# Mutating a minibinder against a Rhizobium tautomerase family protein

The target is a tautomerase family protein from Rhizobium.

Target sequence: MPLYNIMTRANSLSSETKAALAAELTAFHSRFADVPTKWVHIVFLDYAADSGFSNGSPSPTVTLTLLIRSGRSAEYKRQLLAKIWELLQAATNAPDEEIVISLQEGDASNAMEMGKILPDVAAR

Starting binder: SPNFDEEAFWKKLPKEKRYLVEKLNSGELSEKEALDEFRDFLSYYGADTDNAEDAFYQVMAAD

Co-folded model of the target and the binder:
């Protein structure tokens, strides 16, 4: 983990833009968290052209959900969100009112990756 | 392990992790080679190596 889900309107991002953003997020997260790049996962989810709404109106709304392990400081999470916002906005050219990022934290015992259930850091 | 230098181990672990991540990302180390170096790191500080593979993935998966 980290695990990114990025939802954008169908045809709003080219395959090349998705690949570039995925590479930038992966390199950044690996540097920021000291996590190997092979352990960063990113999925883009396209939604139908009439299925995005912001402020109650149809919009090419951009959402990003990131799941990480719990235990990082508030300052760490603030810096992580700020950099993700910068990269996402640059790639999408979306204005502030069309973007939302959600950082979600989970206990290590609630995730399975590489065929392993990760240990709870607090259980040490 | 009766020889475990726990204080030194915890102080050095962040730097060792950063080193291994850099080498994995560059391809200078394979995953197997990085695990072997992590096992050597455990041994140097007198930590238990019986579950070195699980400890390696636990350390490297922190995000």
């Amino acid at each position: 983990m980290p695990l990114y889900n990025i939802m954008t309107r169908a045809n709003s991002l080219s395959s090349e833009t998705k690949a570039a953003l995925a590479a930038e997020l992966t390199a950044f997260h690996s540097r920021f968290a000291d996590v190997p790049t092979k352990w960063v996962h990113i999925v883009f989810l396209d939604y139908a052209a009439d299925s995005g709404f912001s402020n109650g109106s149809p919009s090419p709304t951009v959402t990003l959900t990131l799941l990480i392990r719990s235990g990082r400081s508030a300052e760490y999470k603030r810096q992580l969100l700020a950099k993700i916002w910068e990269l996402l906005q640059a790639a999408t050219n979306a204005p502030d009112e069309e973007i939302v990022i959600s950082l979600q934290e989970g206990d290590a015992s609630n995730a399975m990756e590489m065929g392993k259930i990760l240990p709870d850091v607090a259980a040490r | 392990s009766p020889n475990f230098d726990e204080e030194a181990f915890w102080k050095k672990l962040p730097k060792e992790k950063r080193y291994l991540v850099e080498k994995l990302n560059s391809g200078e180390l394979s995953e197997k080679e990085a695990l072997d170096e992590f096992r050597d790191f455990l041994s140097y500080y007198g930590a238990d190596t019986d579950n070195a593979e699980d400890a390696f993935y636990q350390v490297m998966a922190a995000d």

Every structure and outcome here is a computational prediction, not a laboratory measurement.

1. V21E/D63V adds a charge to the binder's first helix and removes one from its C-terminus. The starting design, our baseline, has no reliable placement on the target, so the old residues have no known partners. The calculation disfavors this variant, which also lacks a reliable placement.

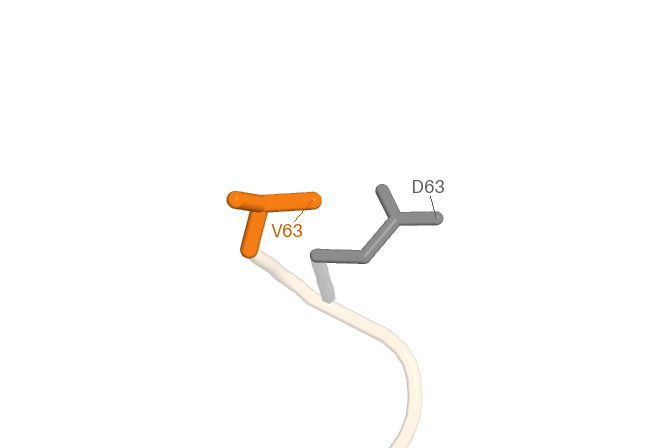
D63V, with the old binder overlaid on the new pose: old side chains are gray, new ones orange and target residues blue, though none is near enough to appear here. Only one of the repeated predictions is pictured each time, with dashes for its possible hydrogen bonds; the description keeps to bonds found in a majority of the models.

2. V21F/N25H puts rings at two first-helix positions whose contacts are unknown. Predicted binding is weaker. The complex remains uncertain and offers no explanation.

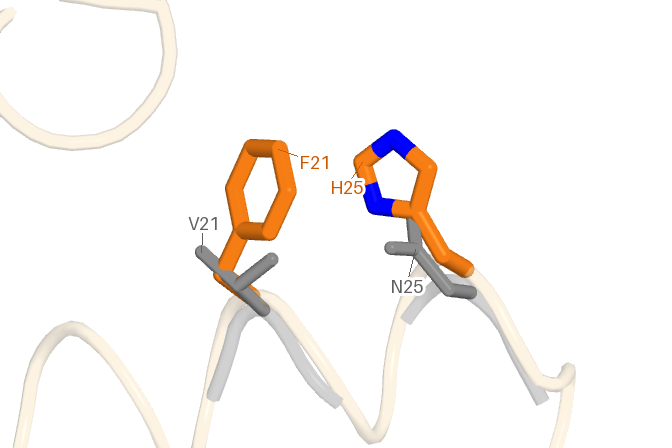
V21F/N25H, with the old binder overlaid on the new pose and no target residue nearby.

3. A55Y enlarges a third-helix alanine with no established partner. Predicted binding is essentially unchanged, and the tyrosine alone does not settle the binder onto a site.

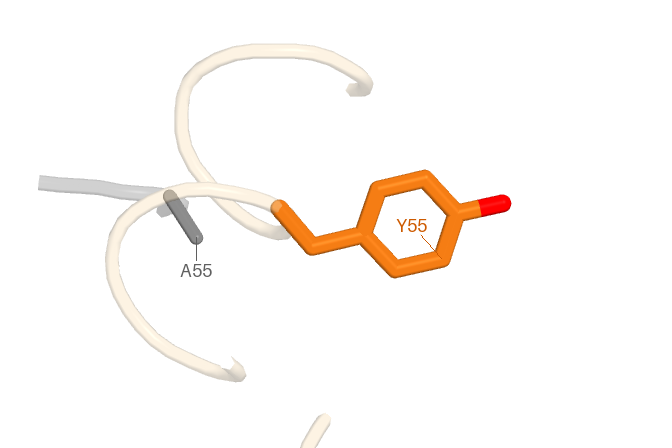
A55Y, with no target residue in range.

4. V21Q/D54S makes the valine polar and removes a third-helix charge, again without known contacts. The variant is disfavored by the calculation. Its placement is too doubtful to suggest why.

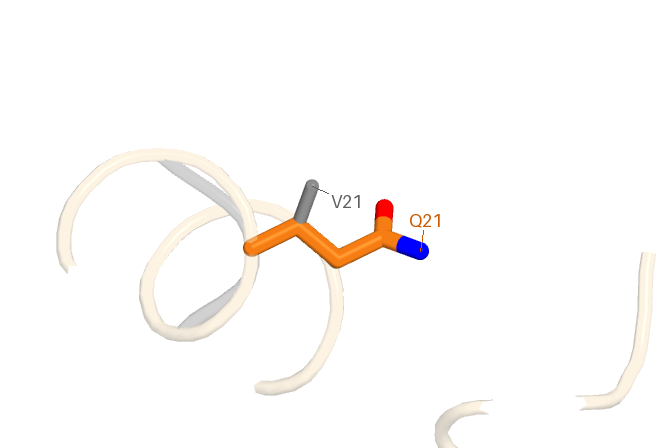
V21Q, with the old binder overlaid on the new pose and no target residue nearby.

5. N25E/D63G adds an acid to the first helix and strips the last residue of its side chain. Neither old residue has a defined partner. Predicted binding weakens, and there is still no dependable interface to interpret.

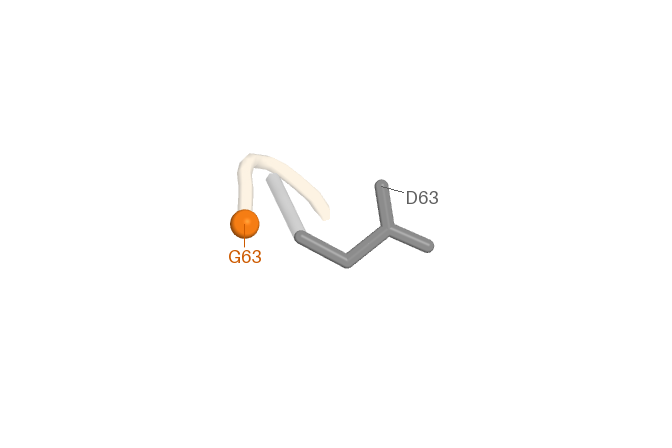
D63G, with the old binder overlaid on the new pose and no target residue nearby.

6. K11A/M60F trims a first-helix lysine and makes a third-helix methionine aromatic, both with unknown contacts. The calculation is about indifferent, and the binder's position stays uncertain.

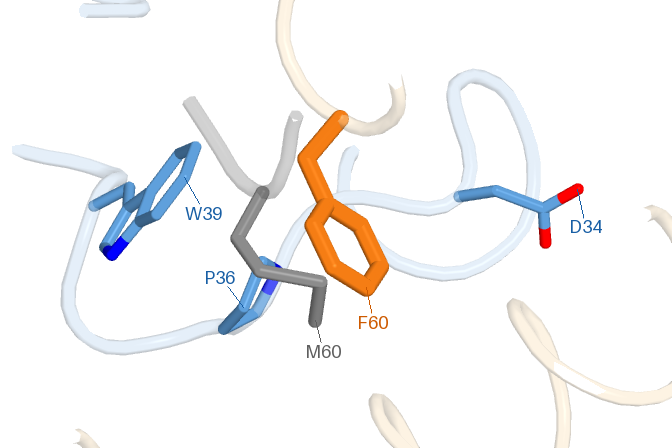
M60F near target D34, P36 and W39.

7. V21T/A62E changes the first helix and the end of the third, where neither old residue has an assigned partner. The calculation favors it, and it becomes the baseline. A credible complex now emerges: T21 hydrogen-bonds to the backbone of target D34 and nestles against the target's D34–V35–P36 loop, while E62 touches target R72. Threonine keeps valine's compact, branched shape but adds a hydroxyl, which plausibly suits this loop. The pairing prevents crediting either mutation alone.

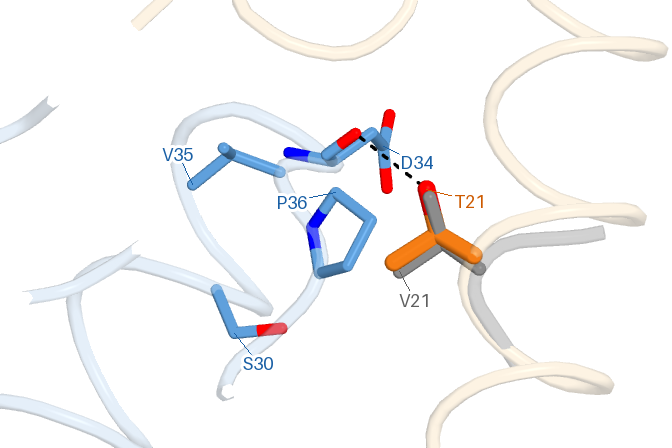
V21T beside target S30, D34, V35 and P36.

8. A55Y/Q58A alters the third helix. A55 has no consistent contact, while Q58 hydrogen-bonds to the backbone of target P119 and touches target D120 and V121. Predicted binding is stronger, so both mutations are kept. Y55 and A58 each rest on target P119, binder V59 reaches target V121, and binder D54 forms a salt bridge with target K116, although E62 loses target R72. A ring beside a small side chain may fit the proline better. A55Y was neutral in variant 3, so any benefit seems to depend on its context.

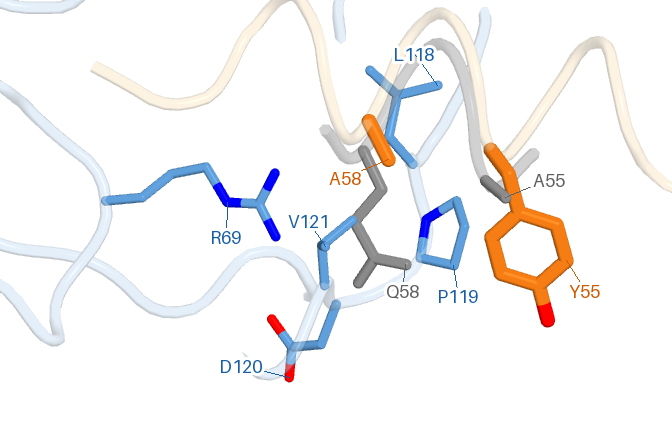
A55Y/Q58A with target R69, L118, P119, D120 and V121.

9. R18Q/D63H removes two charges. In the first helix, R18 forms a salt bridge with target D34. D63 touches target M1, P2 and I68, and makes hydrogen bonds involving backbone atoms with target H29, R69 and Y76. The calculation strongly disfavors the variant, which no longer docks convincingly. Losing the salt bridge is a plausible cause, but the histidine could also contribute.

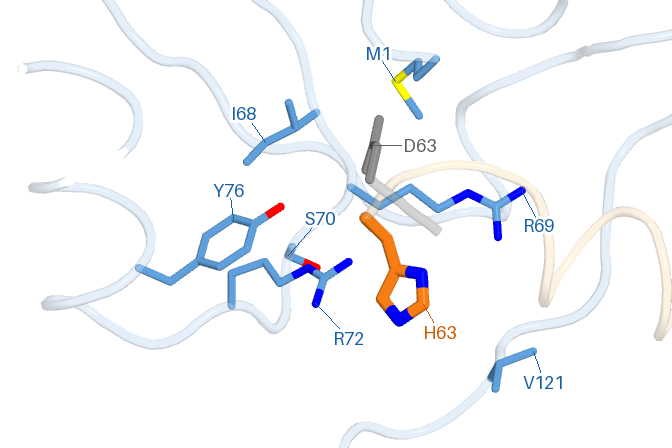
D63H among target M1, I68, R69, S70, R72, Y76 and V121.

10. R18Q/L24A changes the same arginine together with a first-helix leucine that lies against target P36. Predicted binding is much weaker. Q18 still touches target D34 but cannot form a salt bridge, and A24 falls short of the proline. Binder N25 and M60 also lose their packing against target T37 and W39, respectively. The hold on this loop appears to loosen. R18Q now features in two large declines, though never alone.

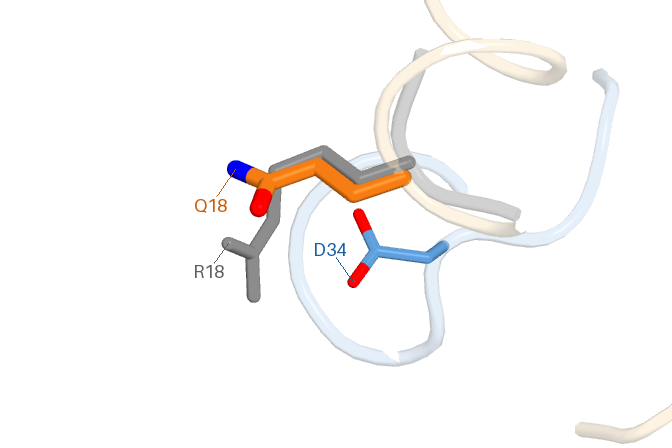
R18Q beside target D34.

11. E62A restores the original alanine in place of a glutamate that only grazes target A33, V35, R69, R72 and V121. This reversal is favored by the calculation and joins the baseline. A62 merely brushes target M1 and V35. Binder E31 gains contact with target W39, while binder K17 loses a hydrogen bond to target D34, E53 its salt bridge to target K116, and D63 its contact with target M1. These shifts do not clearly explain the gain. Alanine may simply support the helix without placing an unpaired charge near the target.

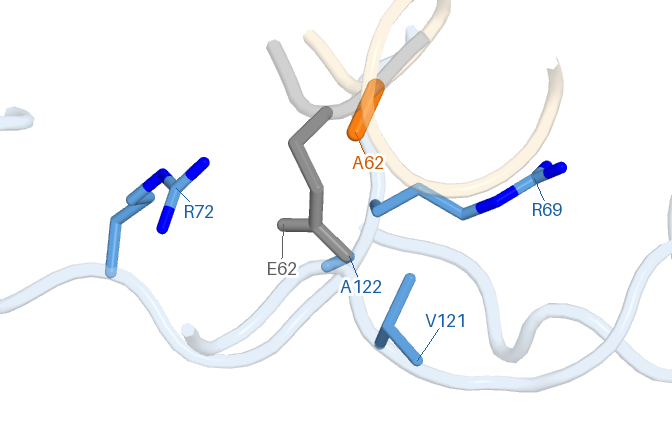
E62A near target R69, R72, V121 and A122.

12. E31K/E53D reverses one charge and shortens another side chain. E31, in the second helix, forms a salt bridge with target K38 and leans on target W39, while third-helix E53 hardly reaches target K116. Predicted binding drops sharply, and the binder's placement becomes unreliable. Repulsion between K31 and target K38 is a likely factor, though the shorter D53 may matter too.

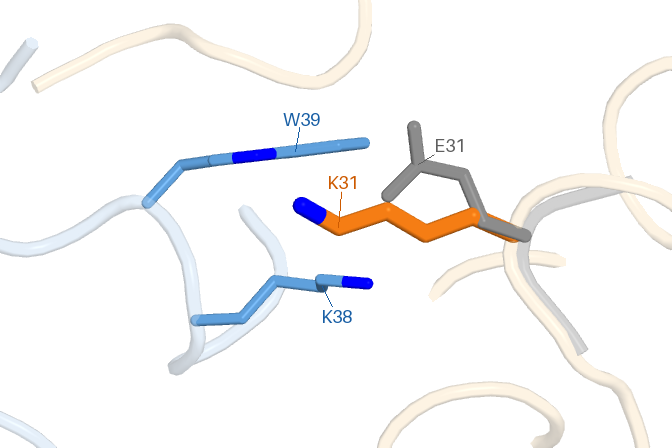
E31K near target K38 and W39, with the variant overlaid on the earlier pose.

13. E37V/D63M makes two acidic positions hydrophobic. E37, in the second helix, has no lasting target contact. D63 currently forms a salt bridge with target R72, touches target I68, and hydrogen-bonds through its backbone to target H29. Predicted binding strengthens, and both mutations carry forward. V37 stays clear of the target, while M63 lies against target V121 and hydrogen-bonds through its backbone to target R72. Binder K17 and E53 regain the bonds lost in variant 11, and A62 meets target R69. A flexible, nonpolar terminus may seat the helix better, but an indirect effect of V37 remains possible.

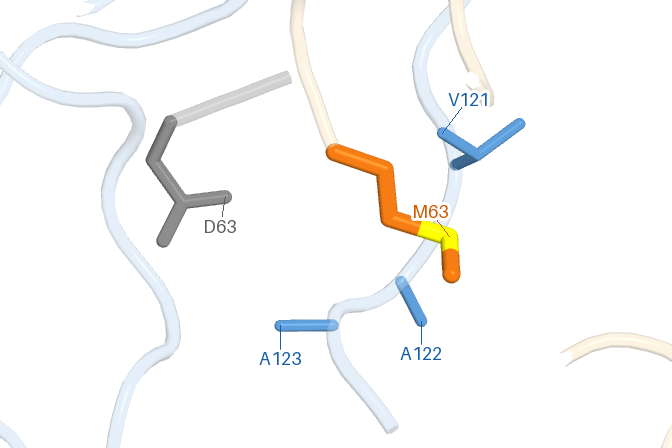
D63M near target V121, A122 and A123, with the old binder overlaid on the new pose.

14. R18K/A61G changes the salt-bridge partner of target D34 and a third-helix alanine that touches target W39 and shares a backbone hydrogen bond with target M1. The variant is heavily disfavored by the calculation. K18 keeps the salt bridge and G61 the hydrogen bond, but the tryptophan contact disappears. Binder K17 also loses its hydrogen bond to target D34 and sits near the like-charged target R72. Glycine may loosen both packing and helix, or lysine may imitate arginine poorly.

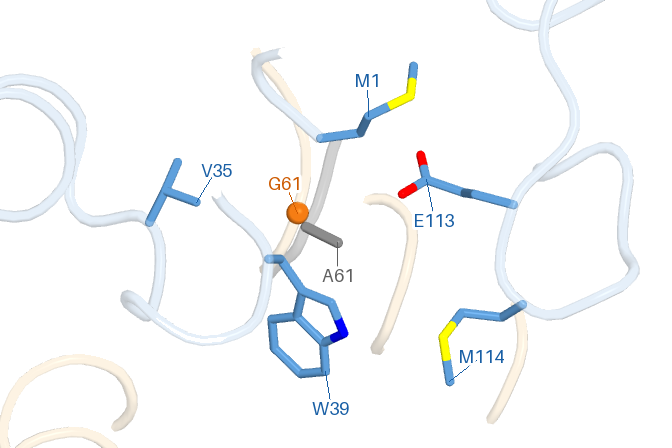
A61G with target M1, V35, W39, E113 and M114.

15. K32E/S43A changes two second-helix residues that make no regular contact with the target. Predicted binding stays about level, and the baseline stands. The replacements also miss the target, which probably explains why even a charge reversal is tolerated.

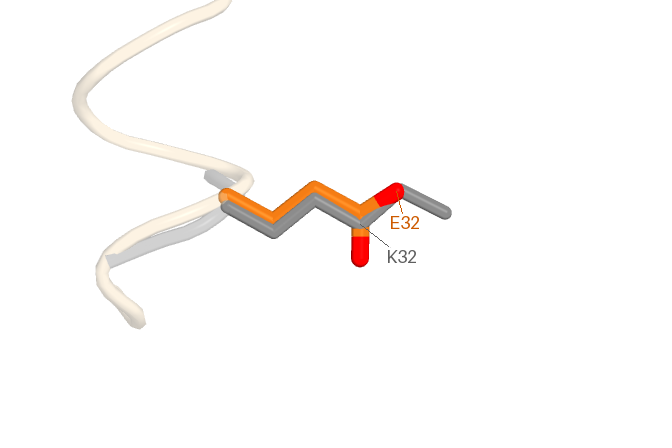
K32E, with no target residue in range.

16. Y57F removes the hydroxyl from a third-helix tyrosine lying against target W39, M114 and L118. Predicted binding is far weaker. F57 touches the same residues, so the contacts do not explain the loss. Because this mutation stands alone, it implicates the hydroxyl, though its role is unclear.

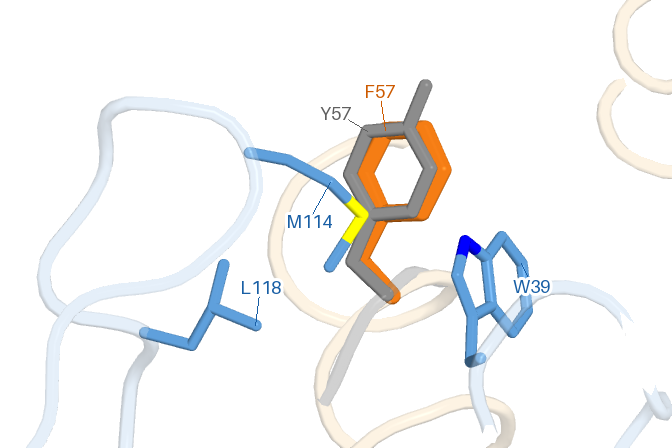
Y57F with target W39, M114 and L118.

The best design overall is variant 13, carrying V21T/E37V/A55Y/Q58A/D63M. Its predicted binding is far stronger than the starting design's, and its interface is modelled with confidence.

Final binder: SPNFDEEAFWKKLPKEKRYLTEKLNSGELSEKEALDVFRDFLSYYGADTDNAEDYFYAVMAAM

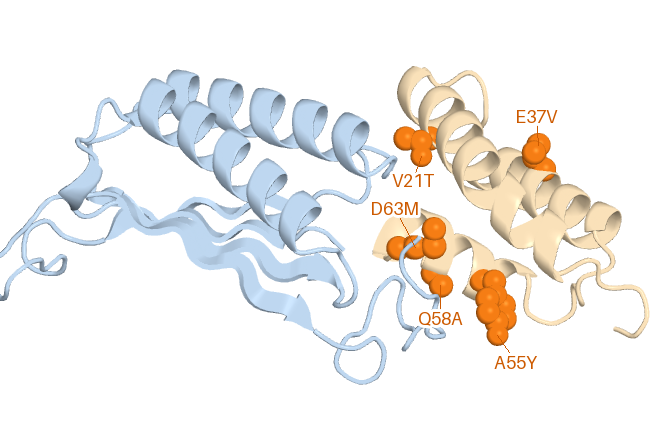
The final complex, with the target pale blue, the binder pale orange and side chains that differ from the start as orange spheres.

The predictions favor a binder that grips the target loop from D34 to W39. On the binder, that means arginine at 18 for target D34, a small hydroxyl-bearing threonine at 21 for the loop backbone, leucine at 24 for target P36, and asparagine at 25 for hydrogen bonds to target S30 and T37. Binder F56, Y57, M60 and A61 supply nonpolar surface around target W39.

Along the target's P119–V121 stretch, the favored arrangement is aromatic Y55, small A58, and hydrophobic V59 and M63. Acidic side chains complement the target's lysines: binder E31 pairs with target K38, and binder E53 and D54 with target K116.

The clearest things to avoid, each tested alone, are phenylalanine at 57 and glutamate at 62. Paired mutations also caution against replacing R18, shrinking L24 or A61, and putting a positive charge at 31. Glutamate, glutamine and phenylalanine at 21 appear only in disfavored pairs with uncertain placements, so the evidence against them is thinner.